# Editing a minibinder against a Shewanella DUF413 protein

The target was a DUF413 domain-containing protein from Shewanella.

Target sequence: MSNLKFRLSASHFYDDANFPRGFNRCGEFTRVQAELLTLYGLNMRALAAGMLLAENEEEQHFINVVNGIEAANTLIEFTWLKYMSLVTTPKRFFSLSGERNLSKQPALMPSSEY

Starting binder, 68 residues: SKKKDKRLRAGVIAEIRKRIKALKKDKKAQKKAYRKLRKLKKVKNKKKFYKRAQRIHRRVMKKLKKQQ

Predicted complex (target, then binder):
Amino acid sequence: MSNLKFRLSASHFYDDANFPRGFNRCGEFTRVQAELLTLYGLNMRALAAGMLLAENEEEQHFINVVNGIEAANTLIEFTWLKYMSLVTTPKRFFSLSGERNLSKQPALMPSSEY
Amino acid sequence: SKKKDKRLRAGVIAEIRKRIKALKKDKKAQKKAYRKLRKLKKVKNKKKFYKRAQRIHRRVMKKLKKQQ
């Protein structure tokens, strides 16, 4: 990570429901990417949702990338896009066991049903 | 740098405009917010610009939440 001006979040970002063993141990992120999510993820989420305004060029570019205006070109941006892809796509980690749909994983199953 | 600040200001203004556009159910508040945004574009002081931008944004987001 070179000169990162992206603001450090006020607290650590976790997503235990989707990543019960943490970002680093899910096989989808490198150690650096997992650290970026942990340290910056609250601000990534807030900027992406429009709840936080950008205060520097790196944050504004991140917003533009999330909105589809510009192509991703930083590790933070690739990391967030990967994270969003994983949490918004229907889960496949039960498909390894075939059709074990009745597995009791209450808080760990993201639900797009309703 | 001057070029980087100008681009950042434009992005901030664009984001606020996007949220104001979403205030479709409250045309009076939308018009007032557009007026405040136009005045924001004239603010030269960097610190005052971002503080005022955050105030406008917060108020617009609060009104958007009430529309839900």

All structures here were computer models, and the effects on binding were predicted from them rather than measured.

## Along the binder's helices

The first step combined binder edits K4→A in helix 1, N45→G in a loop and H57→N in helix 3. The starting binder, which served as the first working design, had no reliable placement on the target, so these residues had no known partners. The predicted advantage in binding went to the working design. The variant could not be placed either, leaving no contacts to explain the difference.

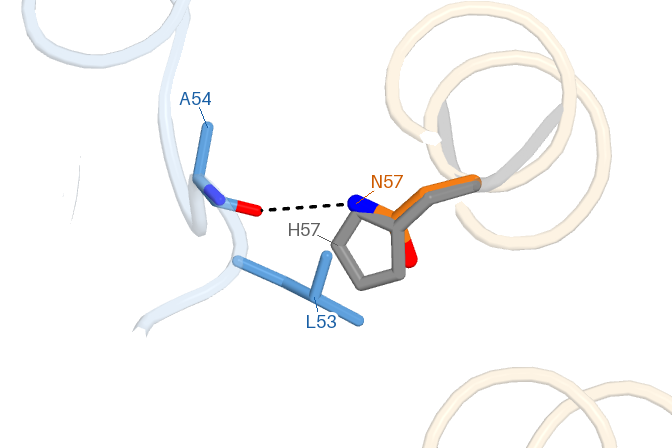
H57→N near target L53 and A54, with the old binder overlaid on the new pose, the old side chain gray, the new one orange and target residues blue. The close-ups each come from a single predicted structure, whose polar contacts are dashed; some don't hold up in repeat predictions, and the text doesn't count them.

Next came K18→V in helix 1 with A53→H and Q54→M in helix 3, again at positions without known partners. Given these edits, the variant was expected to fall short of the working design in binding. Its placement was also uncertain, and it was set aside.

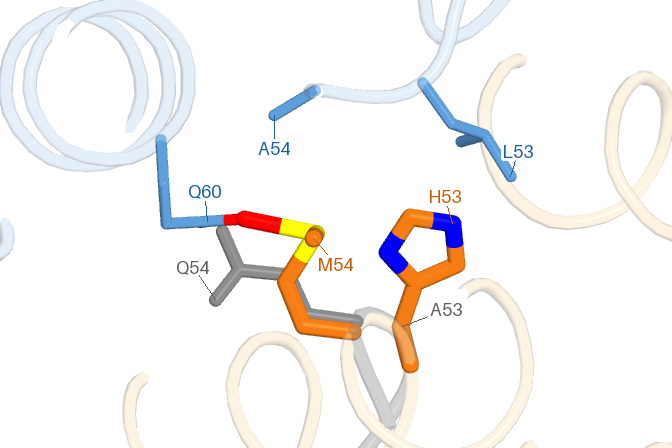
Q54→M and A53→H near target L53, A54 and Q60, with the old binder overlaid on the new pose.

The third step paired D5→E in helix 1 with Q54→N and H57→N in helix 3, where contacts were still undefined. Compared with the working design, this binder showed a large gain in predicted affinity, and all three edits were carried forward.

A defined interface appeared. Binder N54 hydrogen-bonded to the backbone of target L53 and to target E55, while binder N57 hydrogen-bonded to the backbone of target G50. Both rested against target L53, and binder E5 made no lasting contact. Amide side chains plausibly suited the loop's exposed backbone, but no single edit could take the credit, and H57→N had not sufficed in the first step.

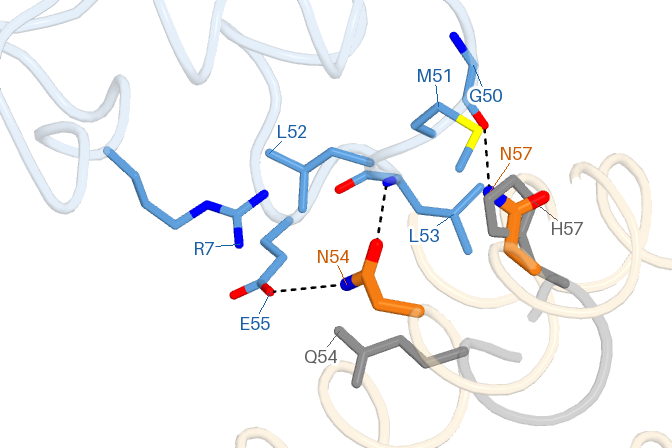
H57→N and Q54→N with target G50, M51, L53 and E55.

## The target's loop and neighboring E57

The following step made K4→E, R19→K and N57→F. Binder K4 had formed a salt bridge with target E57, and binder R19 and N57 had hydrogen-bonded to the backbone of target G50. Carrying these edits, the binder was severely impaired in predicted binding and had no dependable pose. Each edit offered a possible cause: glutamate could repel target E57, lysine has fewer hydrogen-bonding options than arginine, and a phenylalanine side chain cannot replace an amide's hydrogen bond.

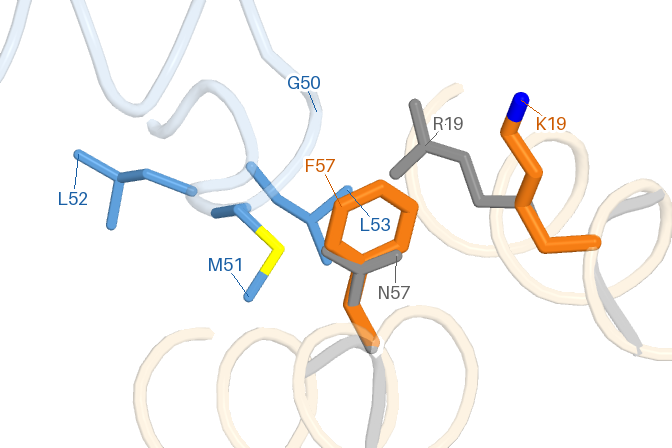
N57→F and R19→K near target G50, M51 and L53, overlaid on the earlier pose.

K4→A was then tried alone, removing the lysine that lay against target E57 and paired with its charge. The variant was predicted to bind far less avidly than the working design. Alanine only grazed that glutamate, and the binder shifted position. In this version of the design, the salt bridge may have helped hold the pose.

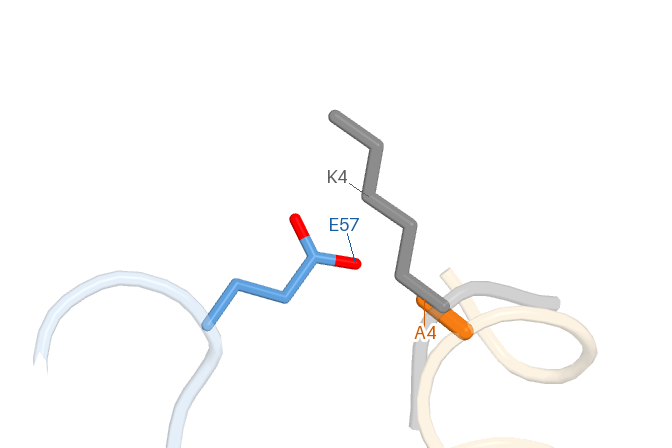
K4→A beside target E57.

Another step changed helix 3 with N54→F, M61→N and K62→M. Binder N54 had hydrogen-bonded to target L53 and E55, binder M61 had covered target G50 and M51, and binder K62 had leaned on target M51. The binding prediction strongly favored the working design. The variant could not be placed reliably, perhaps because a hydrogen-bonding group had become a bulky ring while a nonpolar contact had become polar.

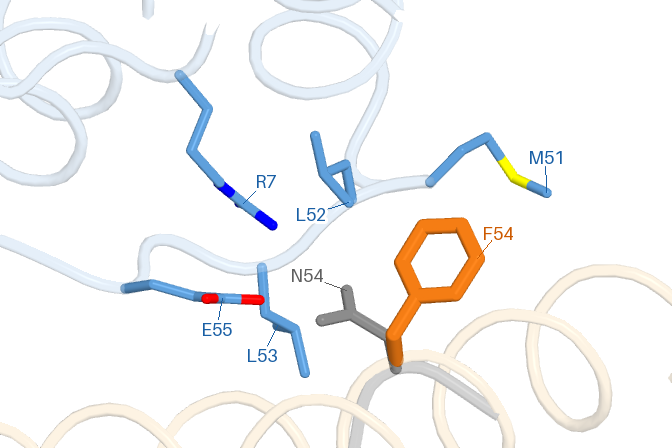
N54→F near target L52, L53 and E55, overlaid on the earlier pose.

R19→Q, on its own, replaced the helix 1 arginine that lay against target G50 and hydrogen-bonded to its backbone. Given this edit, the variant was expected to fall far short of the working design in binding. No convincing pose remained. Glutamine can donate hydrogen bonds too, so the result suggested that arginine's reach or positive charge mattered.

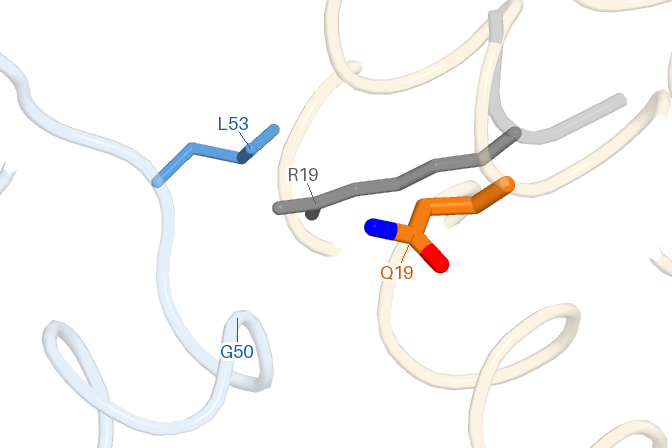
R19→Q near target G50 and L53.

## Helix 1 and helix 3 around target L53

E15→Q, also alone, changed a helix 1 glutamate that had no steady partner on the target. Compared with the working design, the binder showed a gain in predicted affinity, and it became the new working design. Binder Q15 only brushed target L53 and Q60, too little to explain the gain. Removing a negative charge beside a leucine, on a patch that also held glutamates, may have made burial easier.

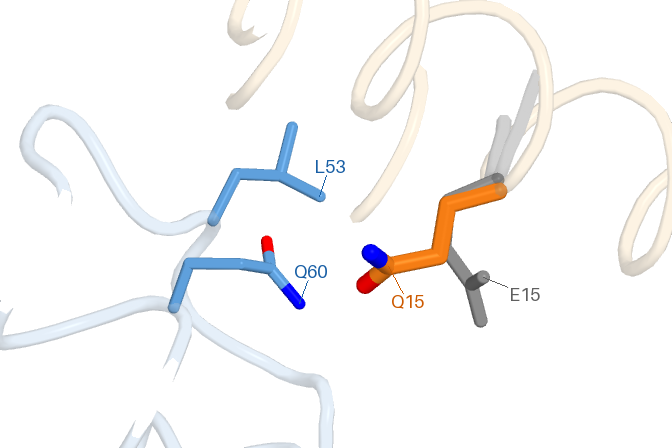
E15→Q with target L53 and Q60.

The next edits were Y50→I, R58→F and M61→T, all in helix 3. Binder Y50 had rested on target E55, R58 had skimmed target M51, and M61 had covered target G50 and M51. Carrying the three, the binder was greatly impaired in predicted binding.

I50 still met target E55, but F58 had no steady partner and T61 kept only target M51. Binder N54 also lost its hydrogen bond and packing with target L53. New contacts from binder L8 to target A54 and binder Q15 to target L53 apparently did not make up for the loosened helix 3.

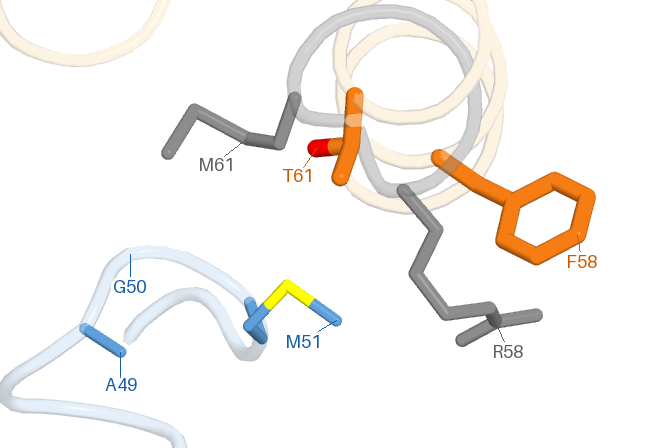
M61→T and R58→F near target A49, G50 and M51.

K4→S, Q15→E and N57→H followed. Binder K4 had paired with target E57, Q15 had lightly touched target L53 and Q60, and N57 had bonded to the backbone of target G50. The variant was predicted to bind much less avidly than the working design, and its pose was uncertain. It gave up the salt bridge and undid two accepted edits, so the loss could have had several sources.

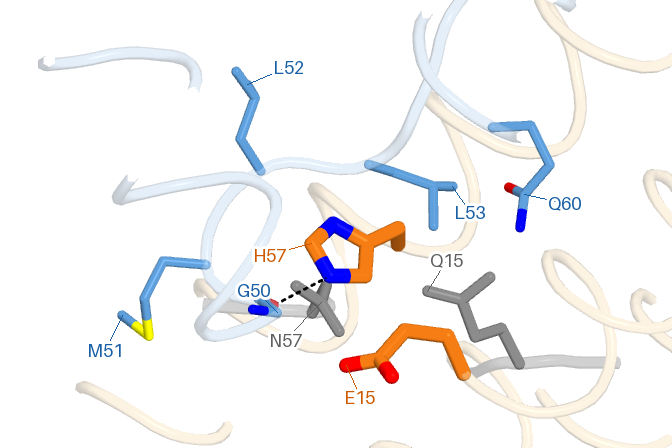
N57→H and Q15→E near target G50, L53 and Q60.

The next step introduced I16→Y, Y50→R and M61→Y. Binder I16 had sat against target L53, Y50 against target E55, and M61 against target G50 and M51. In predicted binding, the working design held a wide advantage. The models gave no trustworthy pose. The new tyrosines may have crowded the loop, and placing arginine near target E55 did not rescue the combination.

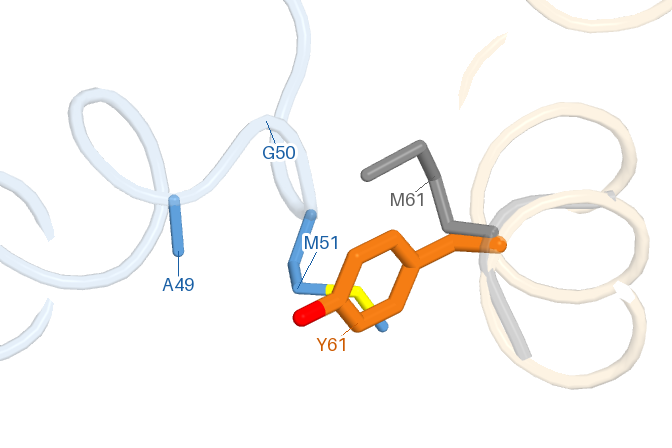
M61→Y near target A49, G50 and M51, overlaid on the earlier pose.

## Contacts from target M51 to Q60

L8→A, I16→V and Y50→F each trimmed a binder side chain. The originals had rested on target N56, L53 and E55, respectively. Given these edits, the variant was expected to bind far more weakly than the working design. It had no settled pose, suggesting that modest losses of contact surface, along with the tyrosine hydroxyl, could add up.

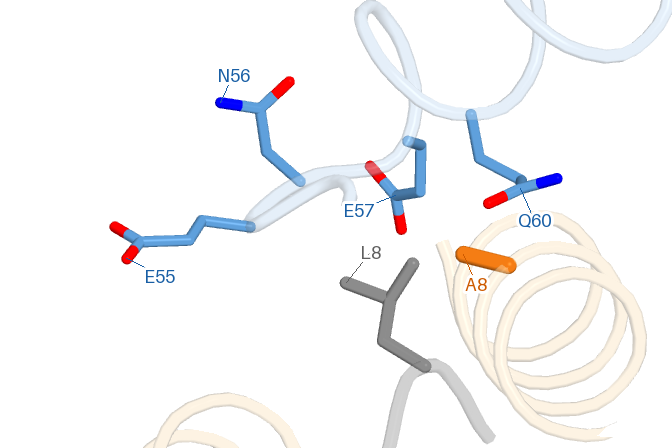
L8→A near target E55, N56, E57 and Q60.

Then came L8→V, N54→Q and M61→E. Binder L8 had touched target N56, N54 had bonded to the backbone of target L53, and M61 had covered target G50 and M51. Compared with the working design, the variant showed essentially no change in predicted affinity and was not adopted.

V8 lay against target E55, N56 and E57. Q54 hydrogen-bonded to the backbones of target M51 and L53 and rested on target L52. E61 still met target M51, and binder Q15 settled against target L53. Gains and losses may have canceled, but position 61 evidently could accept a charged side chain in this setting.

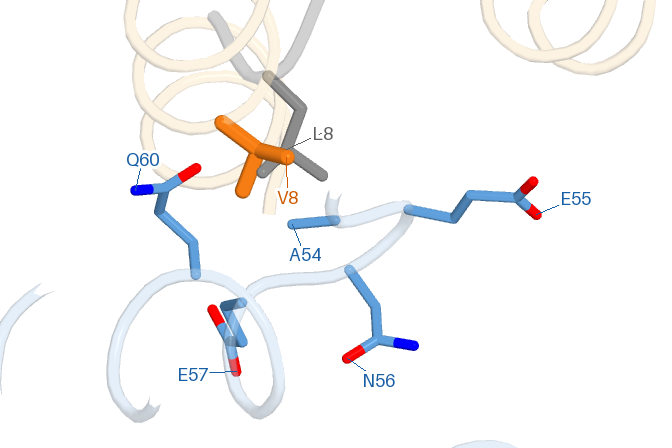
L8→V with target A54, E55, N56, E57 and Q60.

K4→A was tried alone again, now in the design containing Q15, where the lysine still formed its salt bridge with target E57. Carrying the edit, the binder was about unchanged in predicted binding, and the working design stayed. Alanine again only grazed the glutamate, but this time binder R7 took over the salt bridge. That substitution probably explained why the same edit had been costly before and was tolerated here.

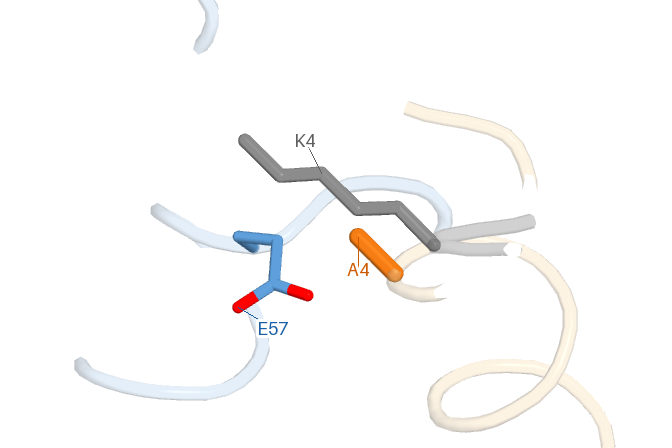
K4→A beside target E57.

The following step combined G11→Q, N54→Q and Q67→L. Binder G11 and Q67 had no steady target contacts, while N54 lay on target L53 and bonded to its backbone. The variant was predicted to bind more avidly than the working design and replaced it.

Q11 reached target Q60. Q54, a return to the starting residue, kept the contacts with target L53 and hydrogen-bonded to target E55, while L67 stayed off the interface. Longer reach may have helped, as may replacing a glycine within a helix, though the edits were not separated.

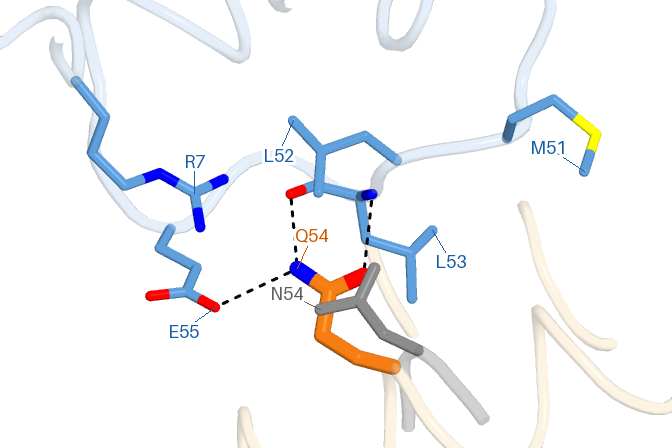
N54→Q with target M51, L52, L53 and E55.

## Around target G50 and the interface edges

V12→A, N57→S and M61→I came next. Binder V12 had brushed target L53, A54 and Q60, N57 had bonded to the backbone of target G50, and M61 had rested on target M51. The predicted advantage in binding lay with the working design.

A12 only grazed target L53, and I61 kept target M51. S57 still touched target L53 but made no bond to target G50, probably being too short. Binder R19 moved its hydrogen bond to the backbone of target A49, Q15 lost one to target Q60, and Q54 packed less against target L53. Some new packing by binder L8 and Q15 apparently could not compensate.

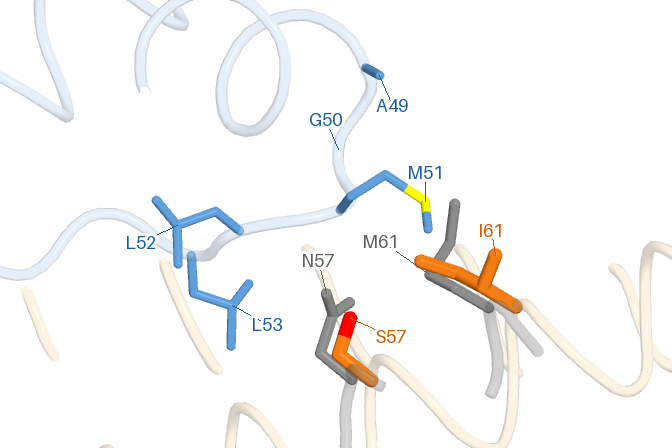
N57→S and M61→I near target A49, G50, M51 and L53.

Another step joined K4→A with K36→L in helix 2 and K65→L in helix 3. Binder K4 now touched target E57 without a salt bridge, and the other two lysines had no steady partners. Given these edits, the variant was expected to roughly equal the working design in binding, and it was not kept. A4 retained the contact and neither leucine found one, so little had changed at the interface.

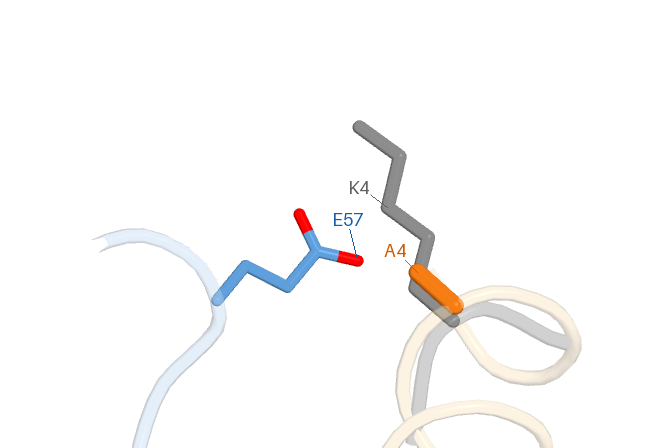
K4→A next to target E57.

I16→V, R19→L and M61→F then altered the binder residues that met target L53, G50 and M51, respectively. Compared with the working design, the binder showed a large loss of predicted affinity. It lacked a reliable pose. Leucine's side chain could not supply arginine's hydrogen bond, a likely cause, though the smaller valine and bulkier phenylalanine could have contributed.

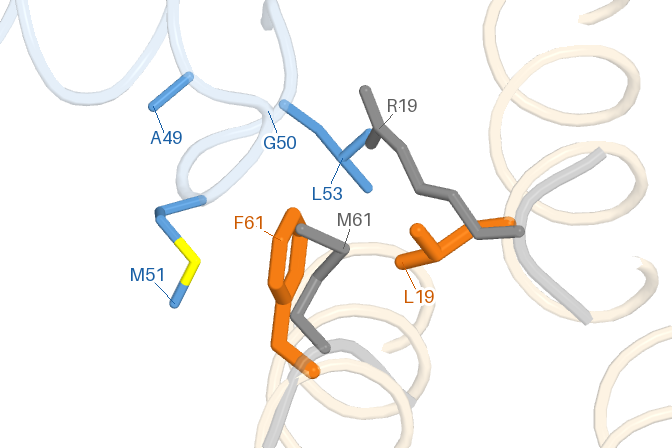
M61→F and R19→L near target G50, M51 and L53, overlaid on the earlier pose.

R7→L, R19→E and A53→F were tried together. Binder R7 had no steady contact, R19 had bonded to the backbone of target G50, and A53 had just reached target L53. Carrying these edits, the binder was heavily impaired in predicted binding and could not be placed with confidence. Glutamate cannot ordinarily donate a hydrogen bond to a backbone carbonyl, and phenylalanine may have crowded target L53.

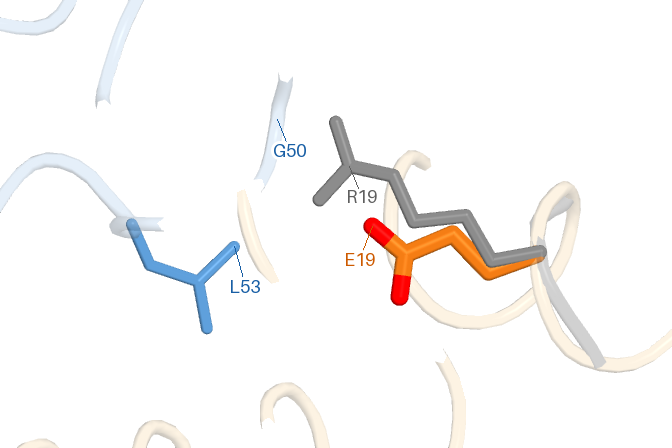
R19→E near target G50 and L53, overlaid on the earlier pose.

## The whole interface

The best design was the one produced by G11→Q, N54→Q and Q67→L. It differed from the start by D5→E, G11→Q, E15→Q, H57→N and Q67→L, had a confidently modeled interface, and was predicted to bind far better.

Final binder: SKKKEKRLRAQVIAQIRKRIKALKKDKKAQKKAYRKLRKLKKVKNKKKFYKRAQRINRRVMKKLKKLQ

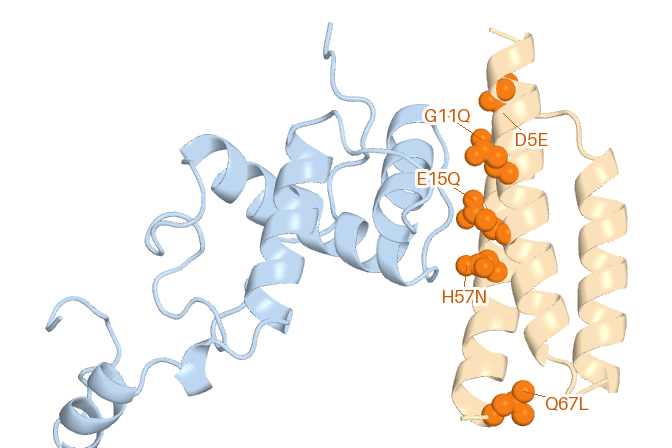
The final complex, with the target pale blue, the binder pale orange and side chains that differ from the start as orange spheres.

The predictions favored a binder whose helices 1 and 3 gripped the target's loop from G50 to N56, with polar side chains bonding to its backbone. Arginine at binder position 19 and asparagine at 57 both bonded to target G50. Every variant that replaced either fared worse, although only R19→Q was tested alone. Position 54 suited an amide, asparagine or glutamine, that could reach the backbone of target L53 and the side chain of target E55.

Around these bonds, the models favored close packing: binder I16 on target L53, L8 on target N56 and Q60, Y50 on target E55, and M61 on target M51. Neutral glutamine was preferred to glutamate at binder position 15 and, with Q11, engaged target Q60. A positive residue near target E57 helped in some settings, but binder K4 was dispensable in later designs.

The predictions argued against replacing the backbone-bonding residues or trimming several packing side chains at once. New aromatic rings at binder positions 16, 53, 54, 57, 58 and 61 appeared only in variants with weaker predicted binding, though always alongside other edits.